The target was a non-specific lipid-transfer protein from Euphorbiaceae.

Target sequence: MSGAAAATRLFAFLNLLLLLSKAALPYPVSAVPCSDVVTKVIPCLDYVAGKSNDPSKPCCGGVKQLWDLTKTKPDKQAVCECLKKQLSPIKYDPNRIAQLPKKCGLSFTLPPITPKYDCTTVV

Starting binder sequence: SIIREAKELADYLLRLLRRRLRRLEREGGGHEEEIRLVREFIREVEEVRREISDPDDAWETYKSLFLIIGFLQ

Folding the sequences together gives this model.
């Protein structure tokens, strides 16, 4: 089965499941939902997982967009917790996360988000 | 290998879905449609997992599984 065909079928089931689950009352969380965080940074996956040596332009764009959307400490903490949870089942290099701003020509810094990183320390 | 990594990520998604299924079953009536859908989703992930055989397709599947997990967690 091709990867595109597999994705199409899996996302069809995901969409149906999300529709059924949205009957629950919404809770205010962060300004940036975790699904949006993952969508913006998924182009970075091959870089942080060591499958490529440099971040792609879509990766760099996603990192900048996410940074621009997360201006408060609570929002930054929520994104940090989202990424820790999302990265937990995969093999990745936290130092590559920290290298992203410099490699992308961006003027801000990011921490090496390890599985045990203390998200209360984000700035 | 990327094929092994994609299968491991599919296994993680299966654990999330099976956990969700057990919770819905314990909660009793009112969840029949969601239970049926989660069972179908589990079967589909199992089929995708079995069919991962080409490295380029495996990486695309890996990224799809990663994104799906992000929506469910």
């Amino acid at each position: 089965m091709s990867g595109a065909a597999a994705a199409t079928r899996l996302f069809a089931f995901l969409n149906l499941l999300l529709l059924l689950s949205k009957a629950a009352l919404p809770y205010p969380v962060s300004a940036v939902p975790c699904s949006d965080v993952v969508t913006k940074v998924i182009p970075c996956l091959d870089y942080v997982a060591g499958k490529s040596n440099d971040p792609s332009k879509p990766c760099c764009g996603g990192v900048k967009q996410l940074w621009d959307l997360t201006k408060t400490k609570p929002d930054k903490q929520a994104v940090c917790e989202c990424l820790k949870k999302q990265l937990s089942p995969i093999k990745y290099d936290p130092n590559r996360i920290a290298q992203l701003p410099k490699k992308c020509g961006l003027s801000f810094t990011l921490p090496p988000i390890t599985p045990k990183y203390d998200c209360t320390t984000v700035v | 290998s990327i094929i092994r990594e994609a299968k491991e990520l599919a296994d993680y998604l299966l654990r999330l879905l099976r956990r969700r299924l057990r919770r819905l079953e314990r909660e009793g009536g009112g969840h029949e449609e969601e239970i049926r859908l989660v069972r179908e989703f589990i079967r589909e992930v199992e089929e995708v997992r079995r069919e991962i055989s080409d490295p380029d397709d495996a990486w695309e599947t890996y990224k799809s599984l990663f994104l799906i997990i992000g929506f469910l967690q």

All structures and all effects on binding described here were computed, not measured.

## Variant 1: p.Thr61Val

Thr61, in the binder's third helix, only grazed target Gly3 and Ala6. Replacing it with valine was predicted to be harmless, with no clear gain, and the starting design remained the current lead. Valine made the same faint contacts, while binder Val48 picked up target Met1. The threonine hydroxyl apparently contributed little.

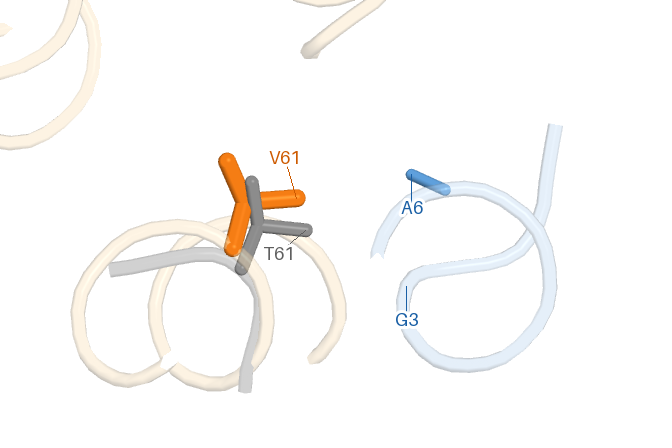
Binder p.Thr61Val near target Gly3 and Ala6, with the old side chain in gray, the new one in orange and target residues in blue. Throughout, dashed lines are the polar contacts of just the one model drawn; only those that persist from model to model count as bonds in the text.

## Variant 2: p.Leu9Met/p.Glu44Phe

Binder Leu9, in the first helix, lay against target Pro89 and Ile90. Glu44, in the second, touched target Phe13 and formed a salt bridge with Arg9. The variant ranked level with the current lead and was not kept.

Met9 held only Pro89. Phe44 gave up the salt bridge but spread across target Met1, Arg9, Leu10 and Phe13, while binder Phe41 lost target Leu10 and Leu14. Gains and losses may have cancelled.

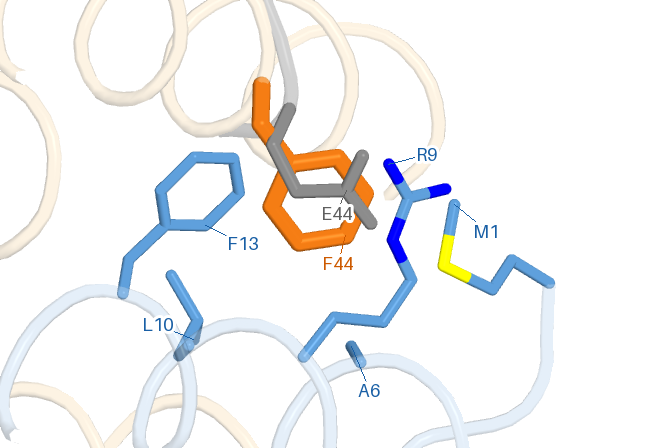
Binder p.Glu44Phe with target Met1, Ala6, Arg9, Leu10 and Phe13.

## Variant 3: p.Glu40Ala

Glu40, in the binder's second helix, rested against target Phe13. With alanine there, the modelled interaction was essentially unchanged, and the current lead stayed. Alanine still reached Phe13, suggesting that this contact needed neither a long side chain nor a charge.

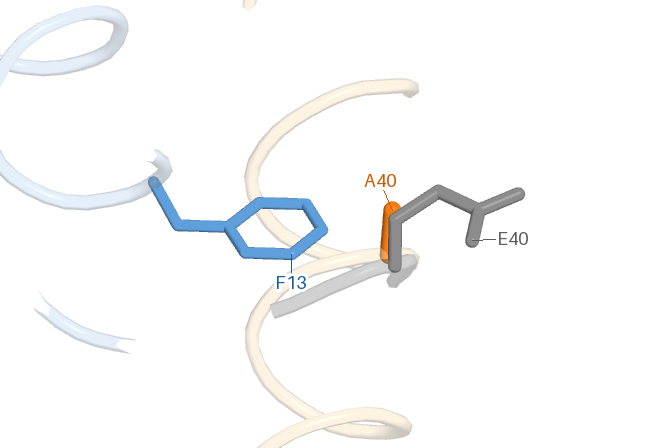
Binder p.Glu40Ala beside target Phe13.

## Variant 4: p.Glu5Lys/p.Leu37Tyr

Binder Glu5, in the first helix, formed a salt bridge with target Lys51. Leu37, in the second, met a hydrophobic patch of target Phe13, Leu16, Leu17 and Leu20. Together the substitutions were predicted to be very harmful and were dropped.

Lys5 found no lasting partner, and Tyr37 kept only Leu16 and Leu20. The charge reversal may have repelled Lys51, or the bulky, polar-tipped ring may have fitted poorly among the leucines. The two effects could not be separated.

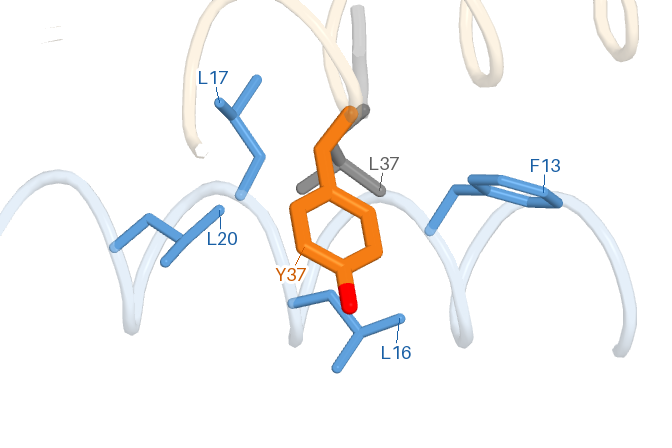
Binder p.Leu37Tyr with target Phe13, Leu16, Leu17 and Leu20.

## Variant 5: p.Glu40Pro/p.Asp57Val

Binder Glu40 touched target Phe13. Asp57, in the third helix, contacted target Ser2 and Gly3 and hydrogen-bonded to the Gly3 backbone. The pair ranked about the same as the current lead and was set aside.

Pro40 retained Phe13, whereas Val57 touched only Ser2. The lost hydrogen bond seemed dispensable here. Proline usually strains a helix, so its apparent tolerance deserved caution.

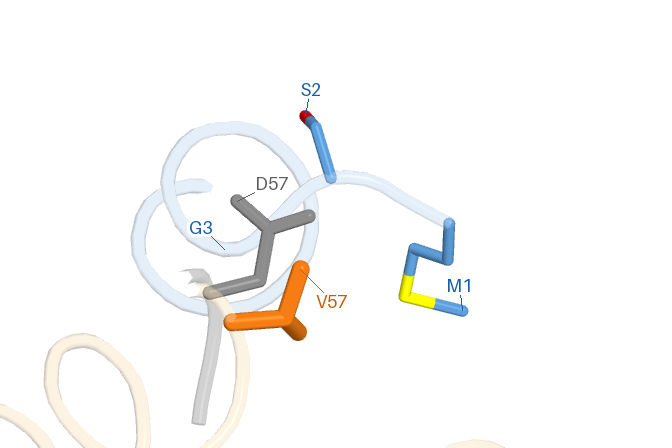
Binder p.Asp57Val near target Met1, Ser2 and Gly3.

## Variant 6: p.Phe66Trp

Phe66, in the binder's third helix, sat among target Val38, Ile42, Leu45, Gln86, Leu87 and Ile90, with its backbone hydrogen-bonded to Gln86. With tryptophan, the modelled interaction got stronger, and this variant became the current lead.

Trp66 lost Leu87 but kept the other contacts and added a hydrogen bond to the Gln86 backbone. Binder Trp59 also gained one to target Asp46. The indole probably suited this site because it combines a broad hydrophobic face with an NH donor, which phenylalanine lacks.

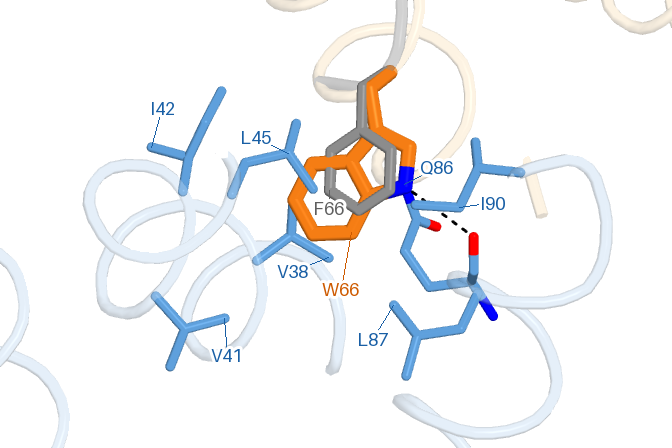
Binder p.Phe66Trp among target Val38, Val41, Ile42, Leu45, Gln86, Leu87 and Ile90.

## Variant 7: p.Ile2Val/p.Ile68Tyr

Ile2, in the binder's first helix, brushed target Lys51, while Ile68, in the third, lay against target Leu10, Phe11 and Leu14. The substitutions were predicted to be harmless but no improvement, and neither was carried forward.

Val2 remained peripheral. Tyr68 kept the hydrophobic contacts and hydrogen-bonded to the Phe11 backbone, but binder Arg20, Glu34 and Leu37 all lost target Leu17. That loss may have offset the new bond.

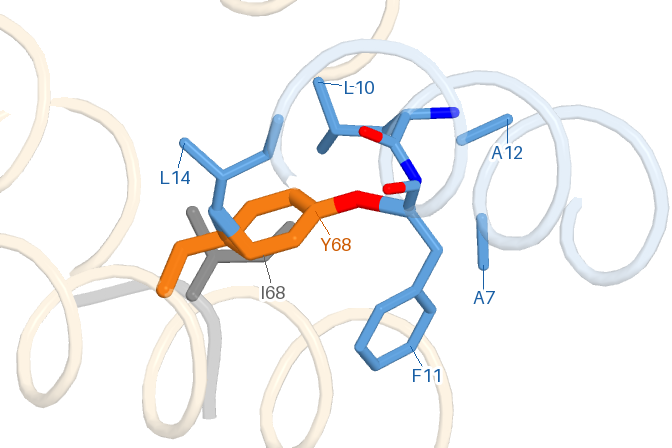
Binder p.Ile68Tyr with target Ala7, Leu10, Phe11, Ala12 and Leu14.

## Variant 8: p.Val45Ile

Val45, in the binder's second helix, made only marginal contact with target Leu10. Isoleucine left the ranking about where it was and was not retained. Its contact was just as marginal, so the extra carbon apparently added no useful packing.

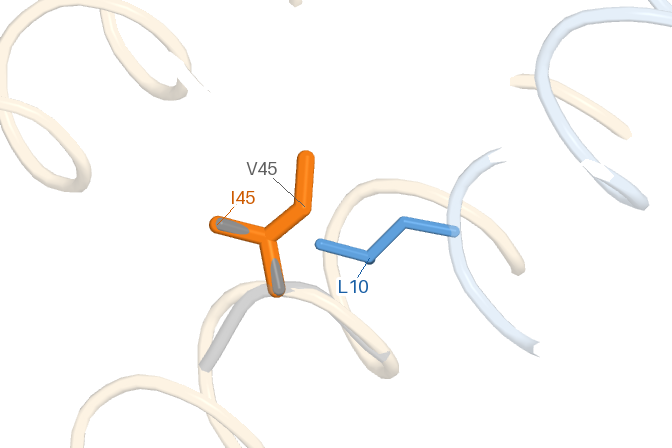
Binder p.Val45Ile near target Leu10.

## Variant 9: p.Tyr12Ser/p.Leu65Met

Tyr12, in the binder's first helix, leaned on target Pro89, and Leu65, in the third, skimmed target Leu10. The modelled interaction got weaker, so the current lead stood.

Ser12 scarcely reached Pro89, while Met65 stayed at the fringe of Leu10. Aromatic rings pack well against proline, making the missing tyrosine a plausible cause, although neither substitution was tried alone.

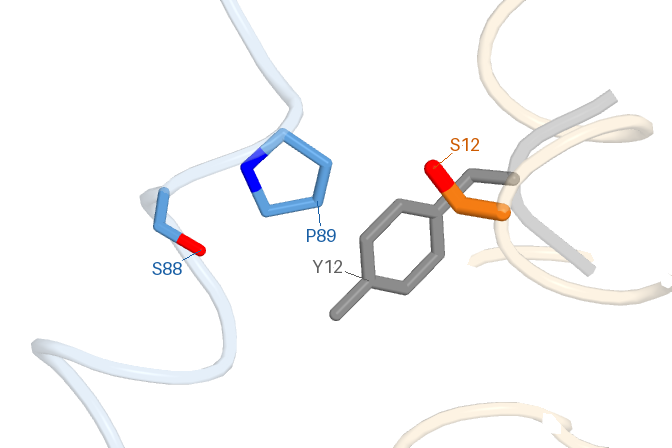
Binder p.Tyr12Ser near target Ser88 and Pro89.

## Variant 10: p.Thr61Val/p.Ser64Ala

In the binder's third helix, Thr61 lay at the edge of target Gly3 and Ala6, and Ser64 faced target Ala7 and Phe11. This variant ranked better and became the current lead, carrying both substitutions forward alongside Trp66.

Both new residues kept their predecessors' partners, and a salt bridge between binder Glu51 and target Arg9 disappeared. Valine alone had made no difference in the starting design, which pointed toward Ala64, though a joint effect remained possible. Alanine favors helices and would avoid placing a hydroxyl against a nonpolar surface.

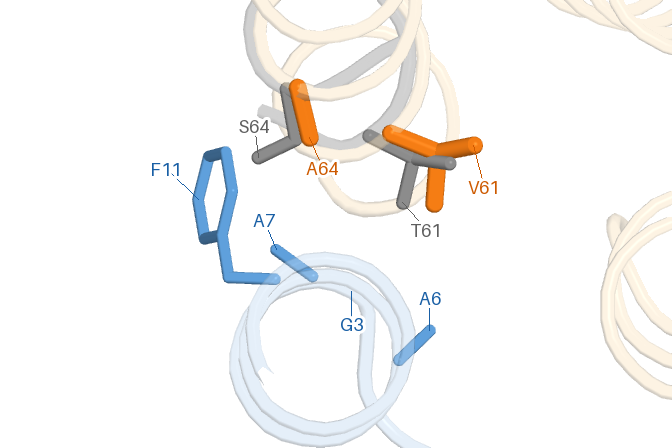
Binder p.Thr61Val/p.Ser64Ala with target Gly3, Ala6, Ala7 and Phe11.

## Variant 11: p.Leu37Val

Binder Leu37 contacted target Phe13, Leu16, Leu17 and Leu20. Shortening it to valine was predicted to be helpful, and the variant took over as the current lead.

Val37 let go of Phe13 but kept the leucines, and binder Glu33 gained contact with target Leu20. A compact hydrophobic side chain may have let the helices settle together more comfortably, consistent with the poor showing of the variant containing Tyr37.

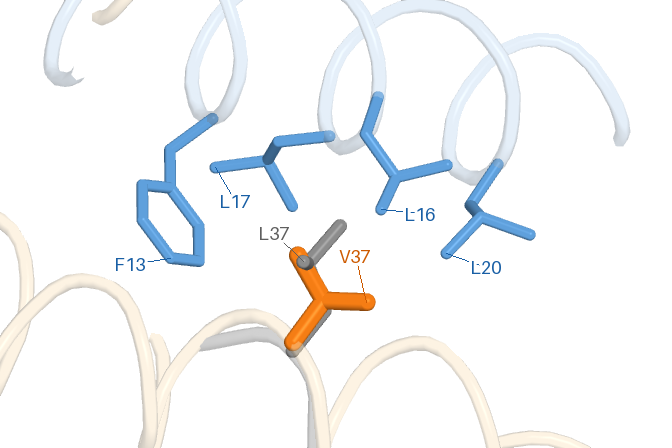
Binder p.Leu37Val with target Phe13, Leu16, Leu17 and Leu20.

## Variant 12: p.Ala64Leu

Binder Ala64 sat against target Ala7 and Phe11. With leucine in its place, the modelled interaction got much weaker, and alanine was retained.

Leu64 additionally reached target Ala6 and Leu10, but binder Asp57 and Glu60 lost target Gly3, including the Asp57 hydrogen bond. Since that bond had seemed dispensable earlier, its loss was probably a symptom of leucine wedging the helices apart. Touching more residues did not mean a better fit.

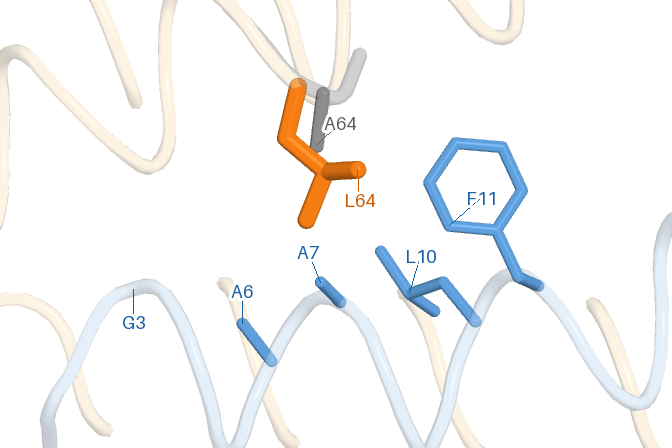
Binder p.Ala64Leu with target Gly3, Ala6, Ala7, Leu10 and Phe11.

## Variant 13: p.Ile68Leu

Binder Ile68 was nestled against target Leu10, Phe11 and Leu14. Its isomer leucine ranked far worse and was discarded.

Leu68 had the same partners. Elsewhere, binder Leu72 lost target Leu17, Glu44 gained target Leu10, and Glu34 gained a hydrogen bond to target Ser21. These shifts did not explain so large a drop. Exact shape may have mattered, although tyrosine had been tolerated here in an earlier pair.

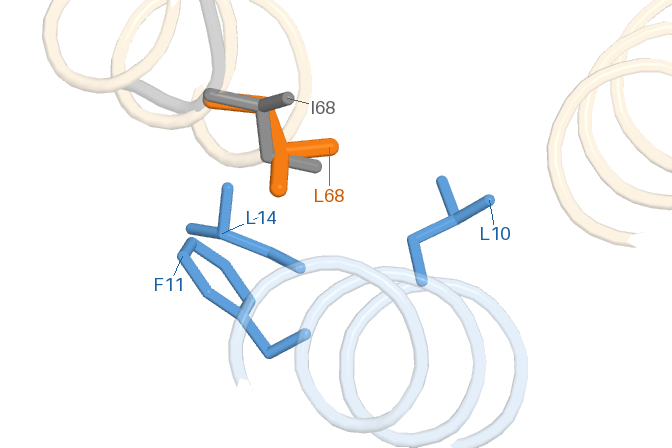
Binder p.Ile68Leu with target Leu10, Phe11 and Leu14.

## Variant 14: p.Phe71Leu/p.Leu72Arg

At the end of the binder's third helix, Phe71 contacted target Leu14, Leu18 and Ser35, and Leu72 contacted target Leu14 and Leu17. The pair was predicted to be strongly harmful, leaving the current lead in place.

Leu71 no longer reached Leu18, and Arg72 only brushed Leu14 and Leu18. Binder Val38 lost target Leu17, Leu67 lost target Val38, and Gln73 lost its hydrogen bond to target Gln86. Removing a ring and bringing a charge to this leucine-rich surface could each have loosened the packing.

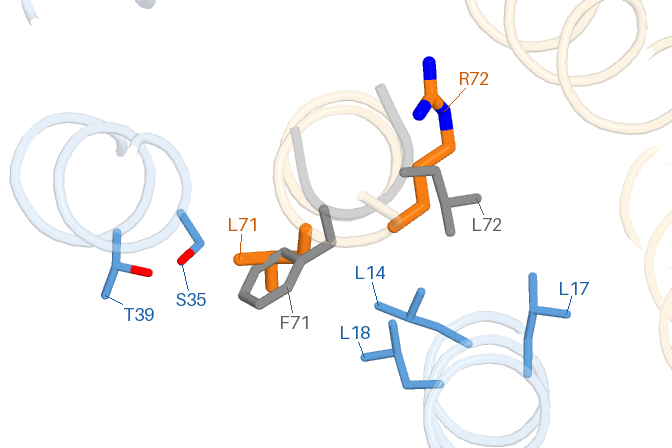
Binder p.Phe71Leu/p.Leu72Arg with target Leu14, Leu17, Leu18, Ser35 and Thr39.

## Variant 15: p.Val61Ile

Binder Val61 was only lightly in touch with target Gly3 and Ala6. Isoleucine was predicted to be harmless without helping, so valine stayed. Ile61 made fuller contact with both residues, but extra packing at this edge of the interface seemed to count for little.

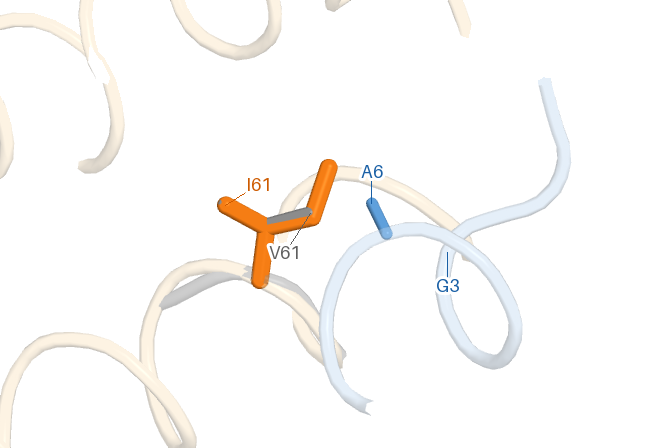
Binder p.Val61Ile with target Gly3 and Ala6.

## Variant 16: p.Leu17Met

The binder's Leu17, in its first helix, made glancing contact with the target's own Leu17. The methionine variant ranked worse and was not kept.

Met17 remained marginal, while binder Arg20 lost target Leu17 and Glu44 gained target Leu10. These contacts offered no clear explanation. Leucine may have been better at supporting the binder's own helical bundle.

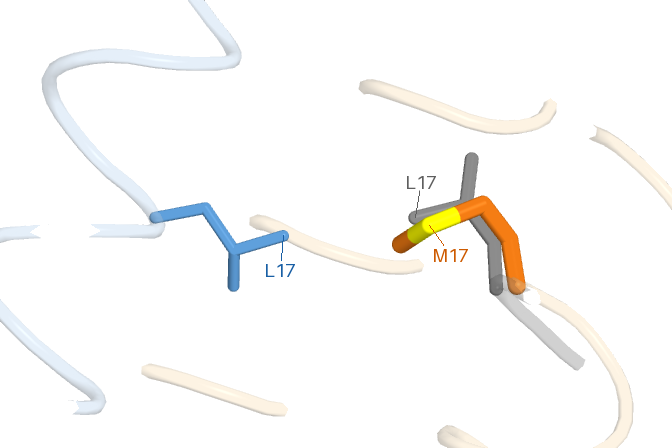
Binder p.Leu17Met near target Leu17.

## Variant 17: p.Glu44Gln/p.Phe71Thr

Binder Glu44 touched target Phe13 and paired its charge with Arg9, while Phe71 covered target Leu14, Leu18 and Ser35. The modelled interaction got far weaker, and both substitutions were dropped.

Gln44 kept its partners, with a hydrogen bond replacing the salt bridge. Thr71 lost Ser35, and neighboring Leu72 lost target Leu17. Because variant 2 had tolerated losing that salt bridge, swapping the ring for a small polar residue was the likelier cause.

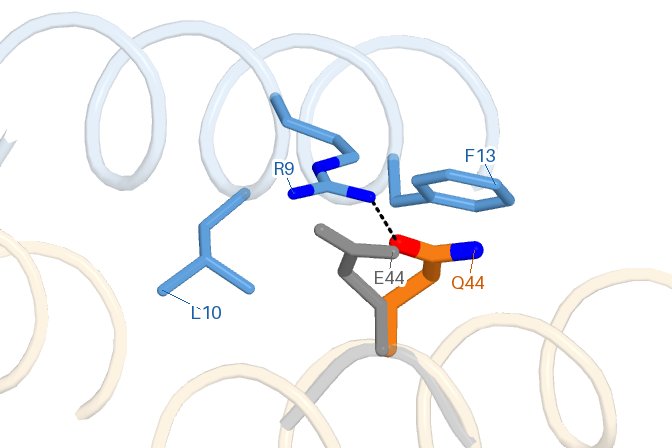
Binder p.Glu44Gln with target Arg9, Leu10 and Phe13.

## Variant 18: p.Arg20Gly/p.Phe71Thr

Arg20, in the binder's first helix, lay along target Leu17, and Phe71 met target Leu14, Leu18 and Ser35. This combination ranked much worse than the current lead and was not adopted.

Gly20 made no stable contact, Thr71 again lost Ser35, and binder Glu34, Phe41 and Leu72 all lost target Leu17. Glycine may also have destabilized its helix. Every variant lacking Phe71 had fared badly, suggesting that the ring mattered, but each carried another substitution.

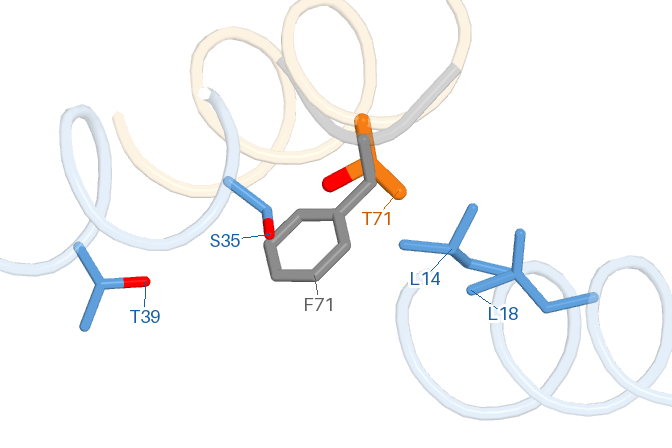
Binder p.Phe71Thr with target Leu14, Leu18, Ser35 and Thr39.

## The resulting design

The best design was variant 11, carrying p.Leu37Val/p.Thr61Val/p.Ser64Ala/p.Phe66Trp. It ranked far better than the start, and its interface was predicted with confidence.

Final binder sequence: SIIREAKELADYLLRLLRRRLRRLEREGGGHEEEIRVVREFIREVEEVRREISDPDDAWEVYKALWLIIGFLQ

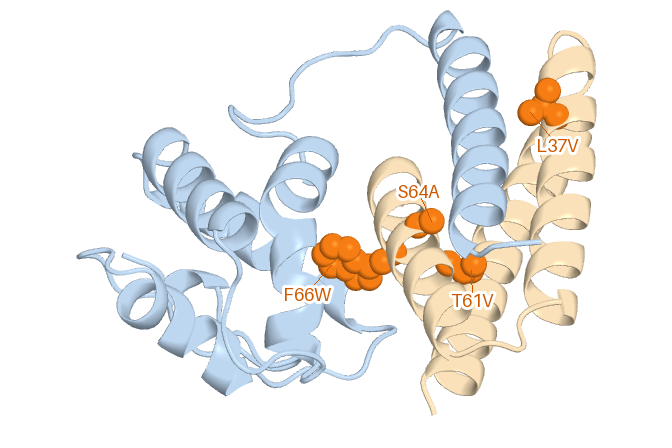
The final complex, with the target in pale blue, the binder in pale orange and the side chains that differ from the start as orange spheres.

## What the predictions favored

The predictions favored close hydrophobic packing along the target's N-terminal helix, from Ala7 to Leu20. Binder Phe41, Ile68, Phe71 and Leu72 covered much of it, with a compact valine preferred at position 37 and a small alanine apparently best at 64. At the site lined by target Val38, Ile42, Leu45 and Ile90, they favored Trp66, a large aromatic able to hydrogen-bond to the Gln86 backbone. Binder Trp59, Tyr62 and Leu67 packed nearby but were never varied, and Tyr12 probably helped by covering target Pro89.

Binder positions 40, 45 and 61 tolerated the substitutions tried, and the polar bonds at 44 and 57 seemed optional. The predictions argued against bulk at 64, leucine at 68 and methionine at 17. Less certainly, because the evidence came from paired substitutions, they also disfavored lysine at 5, tyrosine at 37, glycine at 20, arginine at 72 and removal of the rings at 12 and 71.